Antibody Fv variants against Legionella pneumophila ribosomal protein bS6

The antibody Fv described here covers a set of β-strands on small ribosomal subunit protein bS6 from Legionella pneumophila, together with a neighbouring loop and a helix near the C-terminus. This surface mixes hydrophobic side chains with polar and positively charged ones. All structures and effects on binding come from computed models of the complex, and none has been measured.

Target sequence: MRHYEIMFLVHPDQSEQVPGMVERYEGIITKHNGKIHRKEDLGRRQLAYSINKVHKAHYILMNVECNLDALNEIKNAFKFNDAILRHLITVQKQAITTESVLMKKEKETKVA

Starting Fv: VH: QVQLVQSGAEVKKPGASVKVSCKASGYTSSSYTDEWVRQAPRQGLEWMGEISTFFPGPRLNQKFKDRVTMTRDTSTSTVYMELSSLRSEDTAVYYCARLIITDGQYYWGQGTLVTVSS VL: DIVMTQTPLSLSVTPGQPASISCRSSQSLVDDDGDNQLYWYLHKPGQPPQLLIYEATNRYSGVPDRFSGSGSGTDFTLKISRVEAEDVGVYYCMQKGEDPHTFGGGTKVEIK

A model of the two together, with the target as the first chain:
Amino acid sequence: MRHYEIMFLVHPDQSEQVPGMVERYEGIITKHNGKIHRKEDLGRRQLAYSINKVHKAHYILMNVECNLDALNEIKNAFKFNDAILRHLITVQKQAITTESVLMKKEKETKVA
Amino acid sequence: QVQLVQSGAEVKKPGASVKVSCKASGYTSSSYTDEWVRQAPRQGLEWMGEISTFFPGPRLNQKFKDRVTMTRDTSTSTVYMELSSLRSEDTAVYYCARLIITDGQYYWGQGTLVTVSS
Amino acid sequence: DIVMTQTPLSLSVTPGQPASISCRSSQSLVDDDGDNQLYWYLHKPGQPPQLLIYEATNRYSGVPDRFSGSGSGTDFTLKISRVEAEDVGVYYCMQKGEDPHTFGGGTKVEIK
């Protein structure tokens, strides 16, 4: 079991399908006895690069603890989901459970 | 917290190359995009290109053609911009800017003065 | 390349008075989501550029509310409701609608 940070970018036309995608990917993690330590829906955000004339994507952040089998199954799921524009998976030293700075700022702004 | 530190000022002769580094510290996210912008003396801003962790290679301003390259070292959170075949008009301050997705913010390096003189 | 044309080239303003800067693009900056890919920067000597307005109308985090952006398509305006001494510098519009990203020629704002 290792810690991973997964960020994946969903085509904005498929934003309504994001909750179902997240459920499937969470299911892969738990099926392999892994854990989800953080999950954030960052919403639609500007792409640094346009991808096929798309300038925004729906960003999902997940911090997971899983084995290589779970990770490979997730990579395969991304590969065969045409709504996934890009993804990035990186190894982390530890579990990440605290909210991102972005999500903290959005909550503070709304409350004020 | 997050700081972008660029390599120091350089003096170069025409025809040489310069490689400017831009290193971040103070965060754990590996999802970011770097832009490079320059300003020559008494001139406006000029976009040189971008490099992102979501793509295998950079997107470069074609004005520079094959004189500019950009690379990254994700293990050190460092991006490099190299400009070759330097000309006197390449004398400028070179800036890197990093968008860190989980922060929702741009962070700027302090700038690197490159002087090209014969 | 998209050509960005700024007017005026310079602006001398009495403190406390309004300022207005125009930016025109050679083609529409509206993306597939209906957002304008137009950004306003302030560049002070000895400092990196700072983002003021993103997507034509949205103030960036920490930017005072005396700054406002407006416009759509090819015609855009930055307004400063009351110019202060700290607002001195060169203002640039910039497009991210297509590569290469391009800046306007700049508008120098000075205090009379």

Numbering is sequential along each chain. Binder residues carry VH or VL, and residues without a prefix belong to the target. Each design is built on the current lead and compared with it, beginning with the starting Fv.

The first design makes the replacement VL Q37F in CDR-L1, where the glutamine hydrogen-bonds to target strand residue Q46. It is predicted to be strongly deleterious and is dropped. The complex cannot be modelled reliably, so the new contacts are unknown. A bulky ring that cannot form the hydrogen bond probably fits this polar spot poorly.

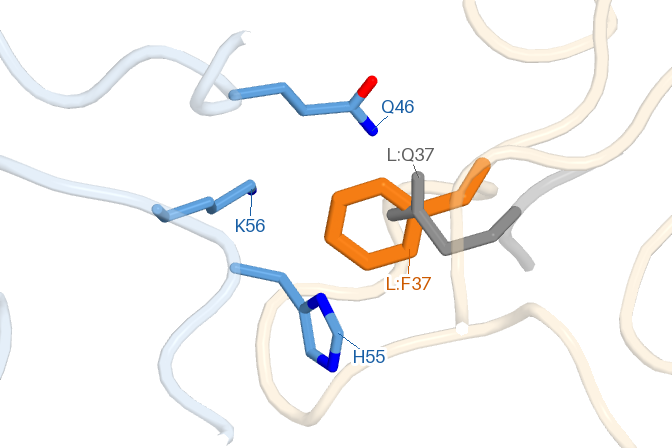
VL Q37F beside target Q46, H55 and K56, with the old side chain in gray, the new one in orange and target residues in blue. Throughout, dashed lines are the polar contacts of just the one model drawn; the text goes by what most predictions agree on, which may be fewer bonds.

VH R59M replaces a CDR-H2 arginine that lies against target loop residue Y49 and shares a backbone hydrogen bond with it. The change is predicted to be beneficial, and this design becomes the current lead. Methionine loses the bond but stays against Y49, while VH Q105 gains a hydrogen bond to K105. An uncharged, flexible side chain may be a better partner for a tyrosine on a surface rich in positive charge.

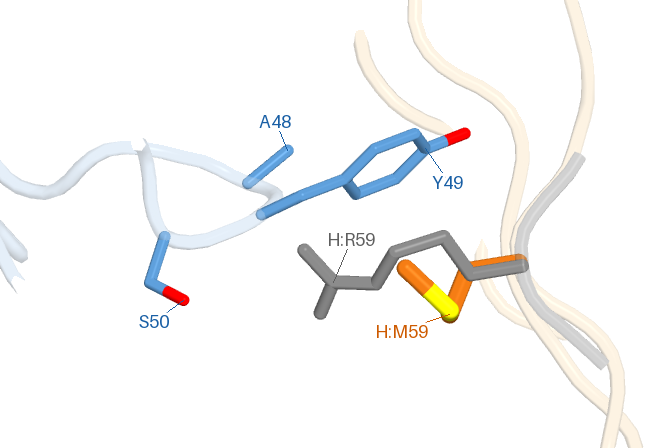
VH R59M with target A48, Y49 and S50.

The next design combines VH S30Y, VH E50I and VH T102N. The serine hydrogen-bonds to T90, the glutamate has packing and a backbone hydrogen bond with Y49, and the CDR-H3 threonine touches L61 while pairing its backbone with that of L102. Together they are predicted to be deleterious, and none is kept. The tyrosine touches T90 without a hydrogen bond, the isoleucine meets A48 and Y49, and the asparagine trades the threonine's contacts for a hydrogen bond to E5. VH S31 also leaves M7, and VH S52 leaves Y49. The lost backbone pairing is a plausible cause, though no replacement is isolated.

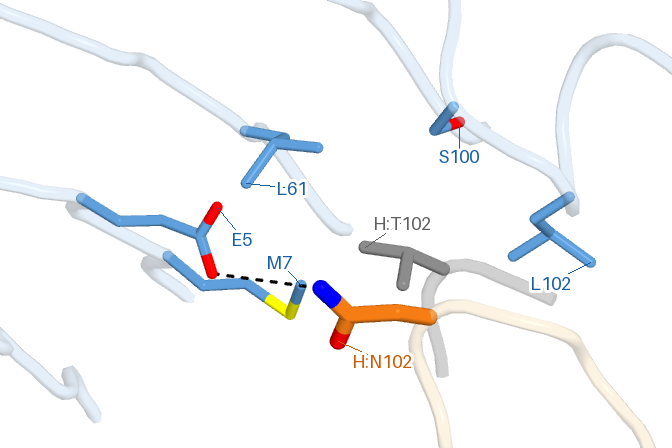
VH T102N among target E5, M7, L61, S100 and L102.

VH S31A and VH T33D alter CDR-H1 residues that touch M7 and A48 respectively, and they come with VH F55E, which removes a CDR-H2 ring lying against Y49, I51 and R86. The predicted effect is beneficial, so all three pass into the current lead. Alanine and aspartate keep the old partners, while glutamate stays against Y49 and forms a salt bridge with R86. That charge pairing may explain the gain, but its share cannot be separated. VH E50 and VH S52 lose their backbone hydrogen bonds to Y49.

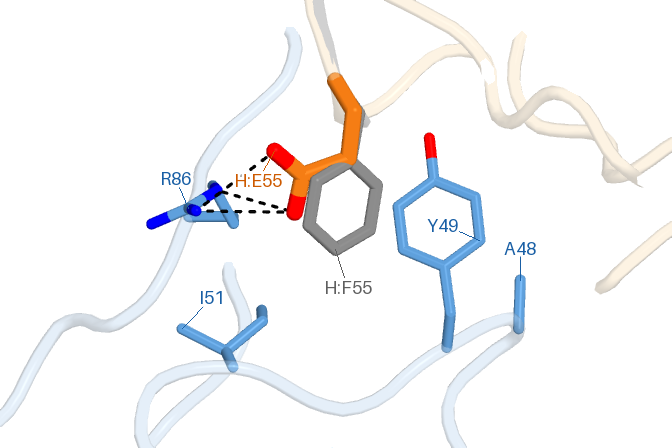
VH F55E with target A48, Y49, I51 and R86.

Another design joins VH A31I, VH S52M and VH G104Q. In the current lead, the alanine rests on M7, the serine rests on Y49, and the CDR-H3 glycine only grazes L102. This set is predicted to be strongly deleterious and is discarded. No dependable binding arrangement emerges. Each replacement adds bulk, which suggests crowding without showing where.

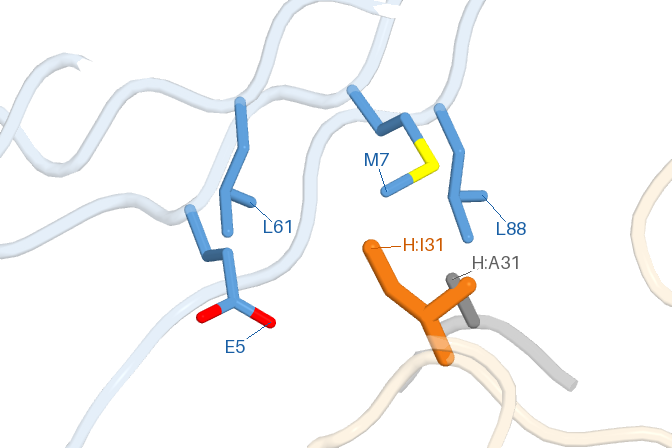
VH A31I near target E5, M7, L61 and L88.

VH D103Y changes a CDR-H3 aspartate that sits against V101 in the target helix. The prediction is neutral, and aspartate stays. Tyrosine touches the same valine and finds no new partner, so neither the charge nor the ring seems decisive here.

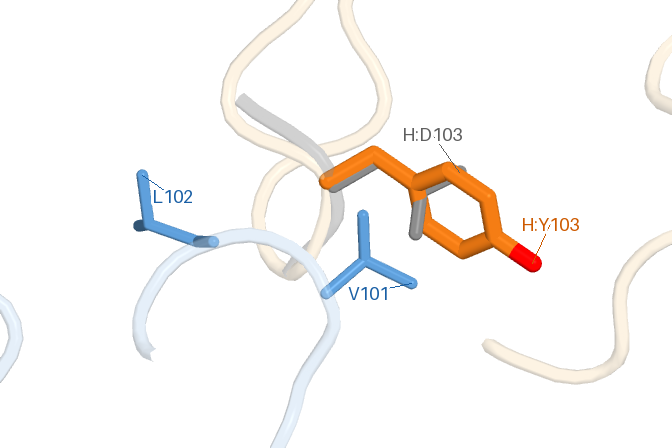
VH D103Y beside target V101 and L102.

In CDR-L3, VL G97W replaces a glycine that just reaches target loop residue H55. It is predicted to be neutral, leaving the current lead unchanged. Tryptophan lies against H55 and forms a backbone hydrogen bond with it. There is apparently room for a large ring, but the contacts do not explain the absence of a gain.

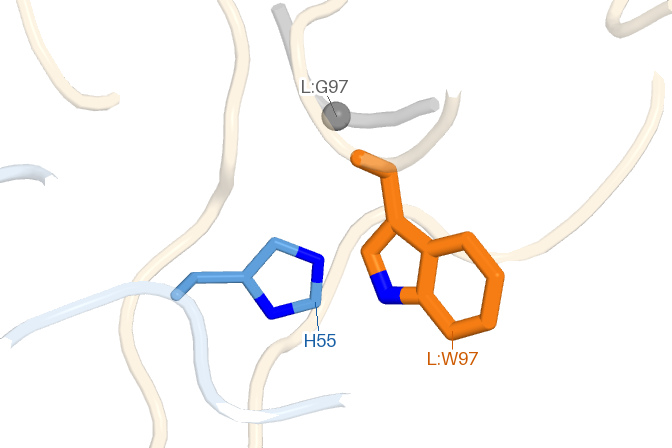
VL G97W beside target H55.

VH G104L alters only the glycine that skims L102. A strongly deleterious effect is predicted, and glycine is retained. The models give no trustworthy placement of the Fv. The leucine may crowd its surroundings, or CDR-H3 may need a backbone shape that glycine adopts most easily. Either could also account for the earlier result with VH G104Q.

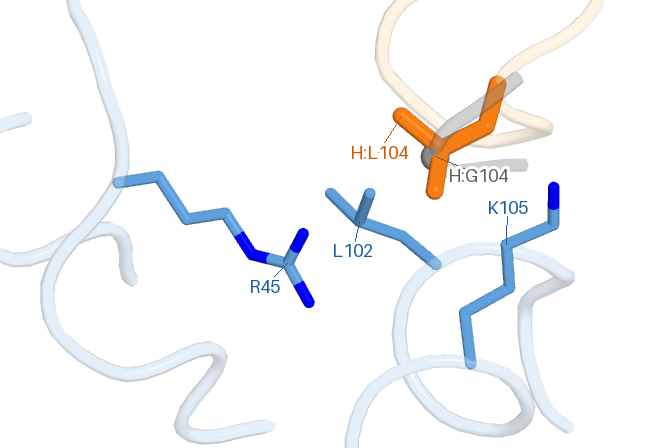
VH G104L near target R45, L102 and K105.

VH D33T restores the starting threonine in place of an aspartate touching A48. It is combined with VL Q37N, which shortens the glutamine bonded to Q46, and VL G97W, at the glycine near H55. The combination is predicted to be beneficial and becomes the current lead. Threonine keeps the A48 contact, asparagine only brushes Q46 and H55, and tryptophan again has packing and a backbone hydrogen bond with H55. New hydrogen bonds join VH E55 to Y49 and, through the backbone, VH T102 to V101 and VL N36 to Q46. Meanwhile, VH G57 loses a backbone hydrogen bond to Y49, and VL E55 loses its salt bridge to K56. Since the tryptophan alone is neutral, the gain probably needs at least one of the other replacements.

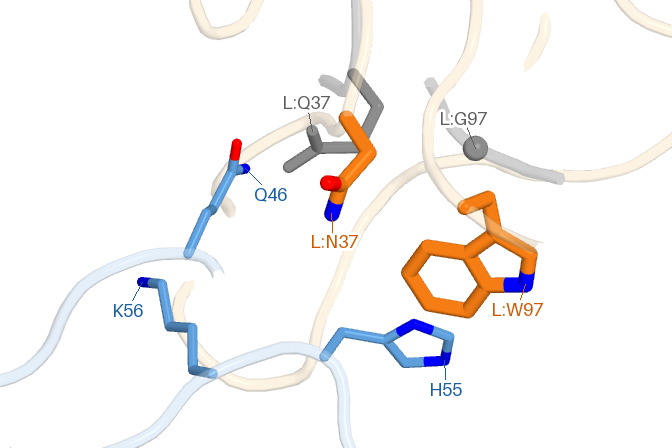
VL Q37N and VL G97W with target Q46, H55 and K56.

VH F54M, VH G104Q and VL N37S are tried together. The CDR-H2 phenylalanine covers a strand patch made of M7, L9, R86, H87 and L88, whereas the glycine has only slight contact with L102, and the asparagine with Q46 and H55. The design is predicted to be strongly deleterious and is set aside. Methionine covers the same patch, glutamine reaches R45 and L102, and serine hydrogen-bonds to Q46. However, VH A31 leaves M7, VH T102 loses its backbone pairing with V101, and VH Q105 no longer rests on K105. These losses are consistent with the glycine replacement disturbing CDR-H3, although the other two may contribute.

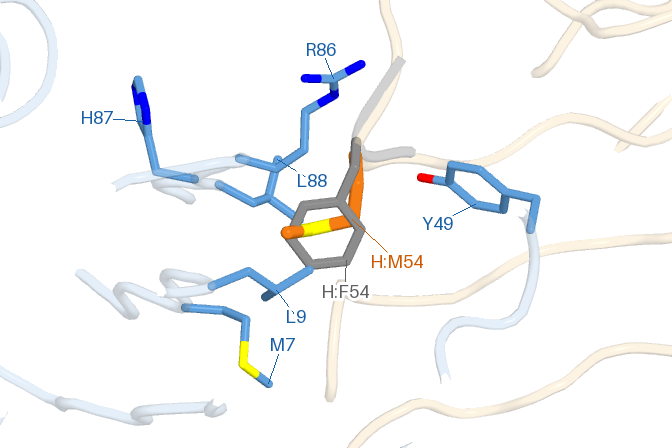
VH F54M with target M7, L9, Y49, R86, H87 and L88.

VH E50T shortens a CDR-H2 glutamate that lies against Y49. Predicted to be beneficial, it is carried into the current lead. The threonine itself hardly reaches Y49, but VH T33 and VL H101 now contact that tyrosine and VH S52 hydrogen-bonds to it. Removing a long, charged side chain probably lets the neighbours settle around the ring. The earlier VH E50I comes with other replacements, so it is no separate test of this idea.

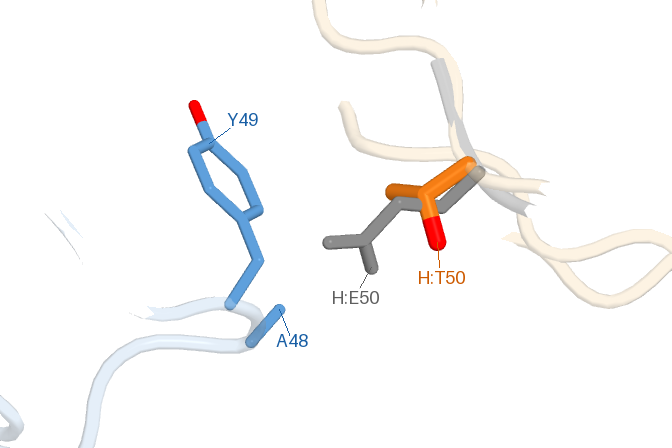
VH E50T beside target A48 and Y49.

VH F54L puts leucine in place of the ring that spans M7, L9, R86, H87 and L88. The effect is predicted to be neutral, and phenylalanine stays. Leucine keeps only the L9 contact. Also lost are the VH T33 contact with A48 and the backbone hydrogen bonds from VH T102 to V101 and VL N36 to Q46. The contacts do not explain why this costs so little, though a smaller hydrophobic side chain may be sufficient here.

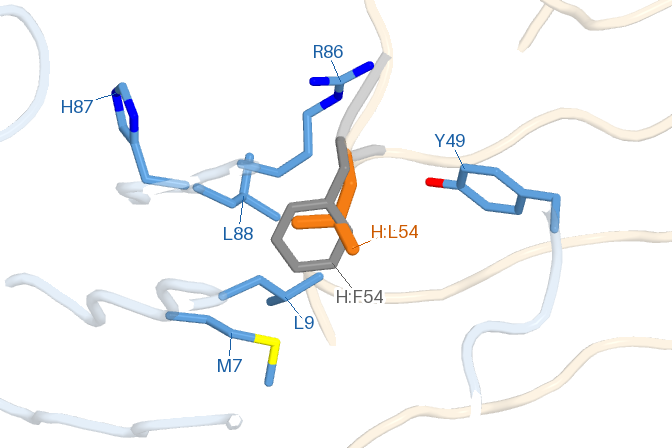
VH F54L with target M7, L9, Y49, R86, H87 and L88.

VL D31T removes a CDR-L1 aspartate that lies against K56 and forms a salt bridge with it. This is predicted to be neutral and is not adopted. Threonine touches H55 instead, VL D35 loses its packing against K56, and VL N36 loses its backbone bond to Q46. Other aspartates in the loop may supply enough negative charge to make this salt bridge dispensable.

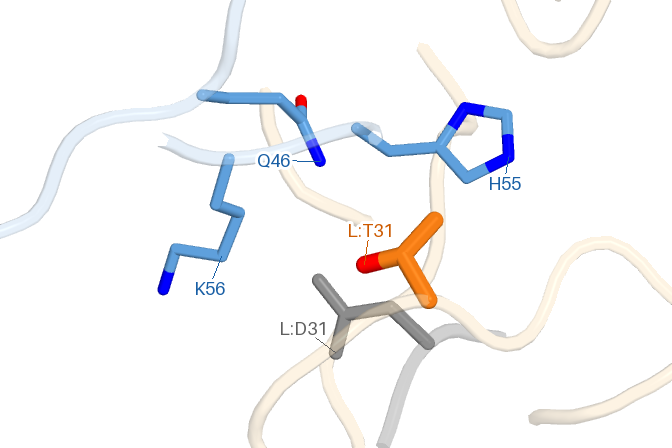
VL D31T near target Q46, H55 and K56.

VH T28I, VH T102D and VH G104I form the next design. VH T28 has no lasting target contact, VH T102 touches L61 and pairs with the backbone of V101 and L102, and VH G104 grazes L102 and K105. The predicted result is deleterious, so the current lead stands. Neither isoleucine holds a target contact, and the aspartate only brushes R45 and L102. VH A31 leaves M7, and the backbone bonds from VH D103 to K105 and VL N36 to Q46 disappear. CDR-H3 seems to lose its hold on the helix, which either of its replacements could cause.

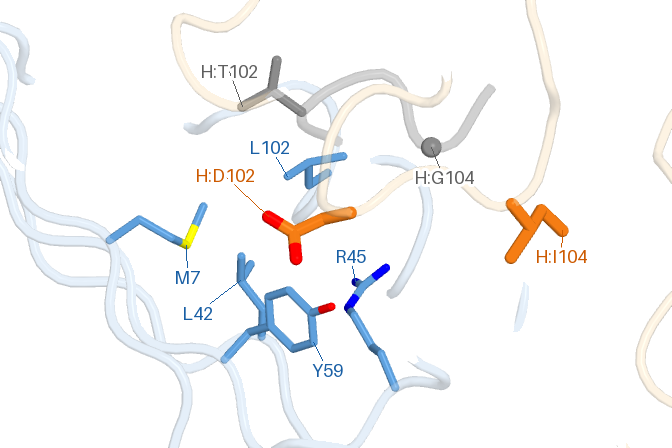
VH T102D and VH G104I near target M7, L42, R45, Y59 and L102, with the old binder laid onto the new pose.

VH S30Y, VH T53L and VH F54Y replace a serine touching T90, a threonine just within reach of L88, and the phenylalanine on the strand patch. They are predicted to be strongly deleterious as a group and are not kept. VH Y30 touches T90 and VH L53 meets L88. VH Y54 keeps L9 and R86 and makes backbone-mediated hydrogen bonds with A48 and R86, but leaves M7, H87 and L88. Y49 gains contact with VH T50 while losing VH T33 and its bond to VH E55, and VH D103 loses its bond to K105. The added hydroxyl or the neighbouring bulk may shift CDR-H2 away from its earlier fit.

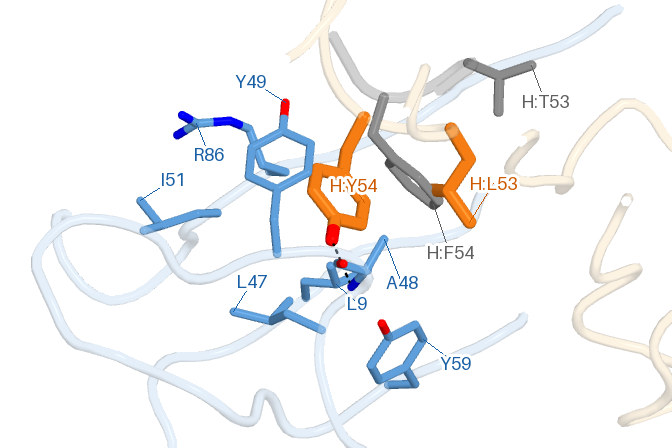
VH F54Y and VH T53L among target L9, A48, Y49, Y59 and R86.

VH S30T, VH S52W and VH F54S change the serine on T90, the serine that touches and hydrogen-bonds to Y49, and the phenylalanine on the strand patch. The prediction is strongly deleterious, and the current lead is unchanged. VH T30 hydrogen-bonds to T90, VH W52 lies against L9 and R86 instead of Y49, and VH S54 has no stable partner. VH T50 gains contact with Y49 and VH P56 with R86, but VH T33 and VH E55 both leave Y49. The tryptophan appears to cover part of the vacated patch at the expense of the arrangement around that tyrosine, though the individual effects are unresolved.

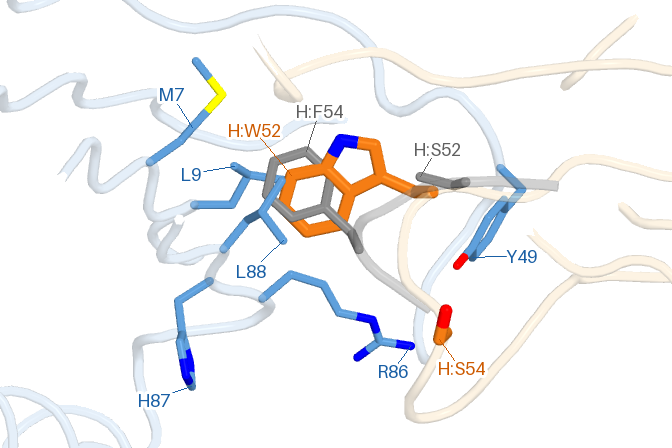
VH S52W and VH F54S with target M7, L9, Y49, R86, H87 and L88.

The best design overall is the lead obtained with VH E50T. It differs from the start by VH S31A, VH E50T, VH F55E, VH R59M, VL Q37N and VL G97W. Its interface is modelled with confidence, and its predicted binding ranks far above that of the starting Fv.

Its sequence is: VH: QVQLVQSGAEVKKPGASVKVSCKASGYTSSAYTDEWVRQAPRQGLEWMGTISTFEPGPMLNQKFKDRVTMTRDTSTSTVYMELSSLRSEDTAVYYCARLIITDGQYYWGQGTLVTVSS VL: DIVMTQTPLSLSVTPGQPASISCRSSQSLVDDDGDNNLYWYLHKPGQPPQLLIYEATNRYSGVPDRFSGSGSGTDFTLKISRVEAEDVGVYYCMQKWEDPHTFGGGTKVEIK

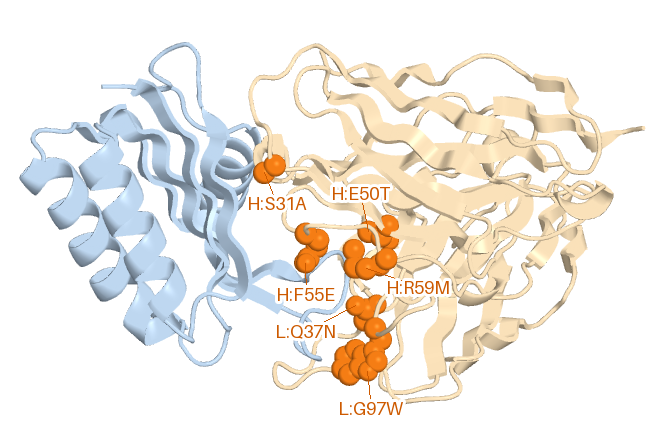
The whole final complex, with the target in pale blue, the binder in pale orange and side chains that differ from the start as orange spheres.

The predictions favor a binder that covers the M7, L9 and L88 strand patch with a hydrophobic side chain at VH 54, either phenylalanine or leucine, with VH A31 and VH I101 also touching M7. Around Y49 they favor small polar residues at VH 33, VH 50 and VH 52, methionine at VH 59, and a glutamate at VH 55 that also pairs with R86. At the helix, they favor keeping glycine at VH 104 and the backbone pairing of VH T102 with V101 and L102. The best-ranked VL offers CDR-L1 aspartates to R44 and K56, hydrogen bonds from VL N36 and VL Y39 to Q46, and VL W97 to H55, although that tryptophan is neutral alone. VH 103 and VL 31 each tolerate the replacement tried. The clearest things to avoid are a bulky side chain at VH 104 and phenylalanine at VL 37. On the weaker evidence of combined replacements, the predictions also disfavor asparagine or aspartate at VH 102, tyrosine at VH 30, large residues at VH 52 and polar ones at VH 54.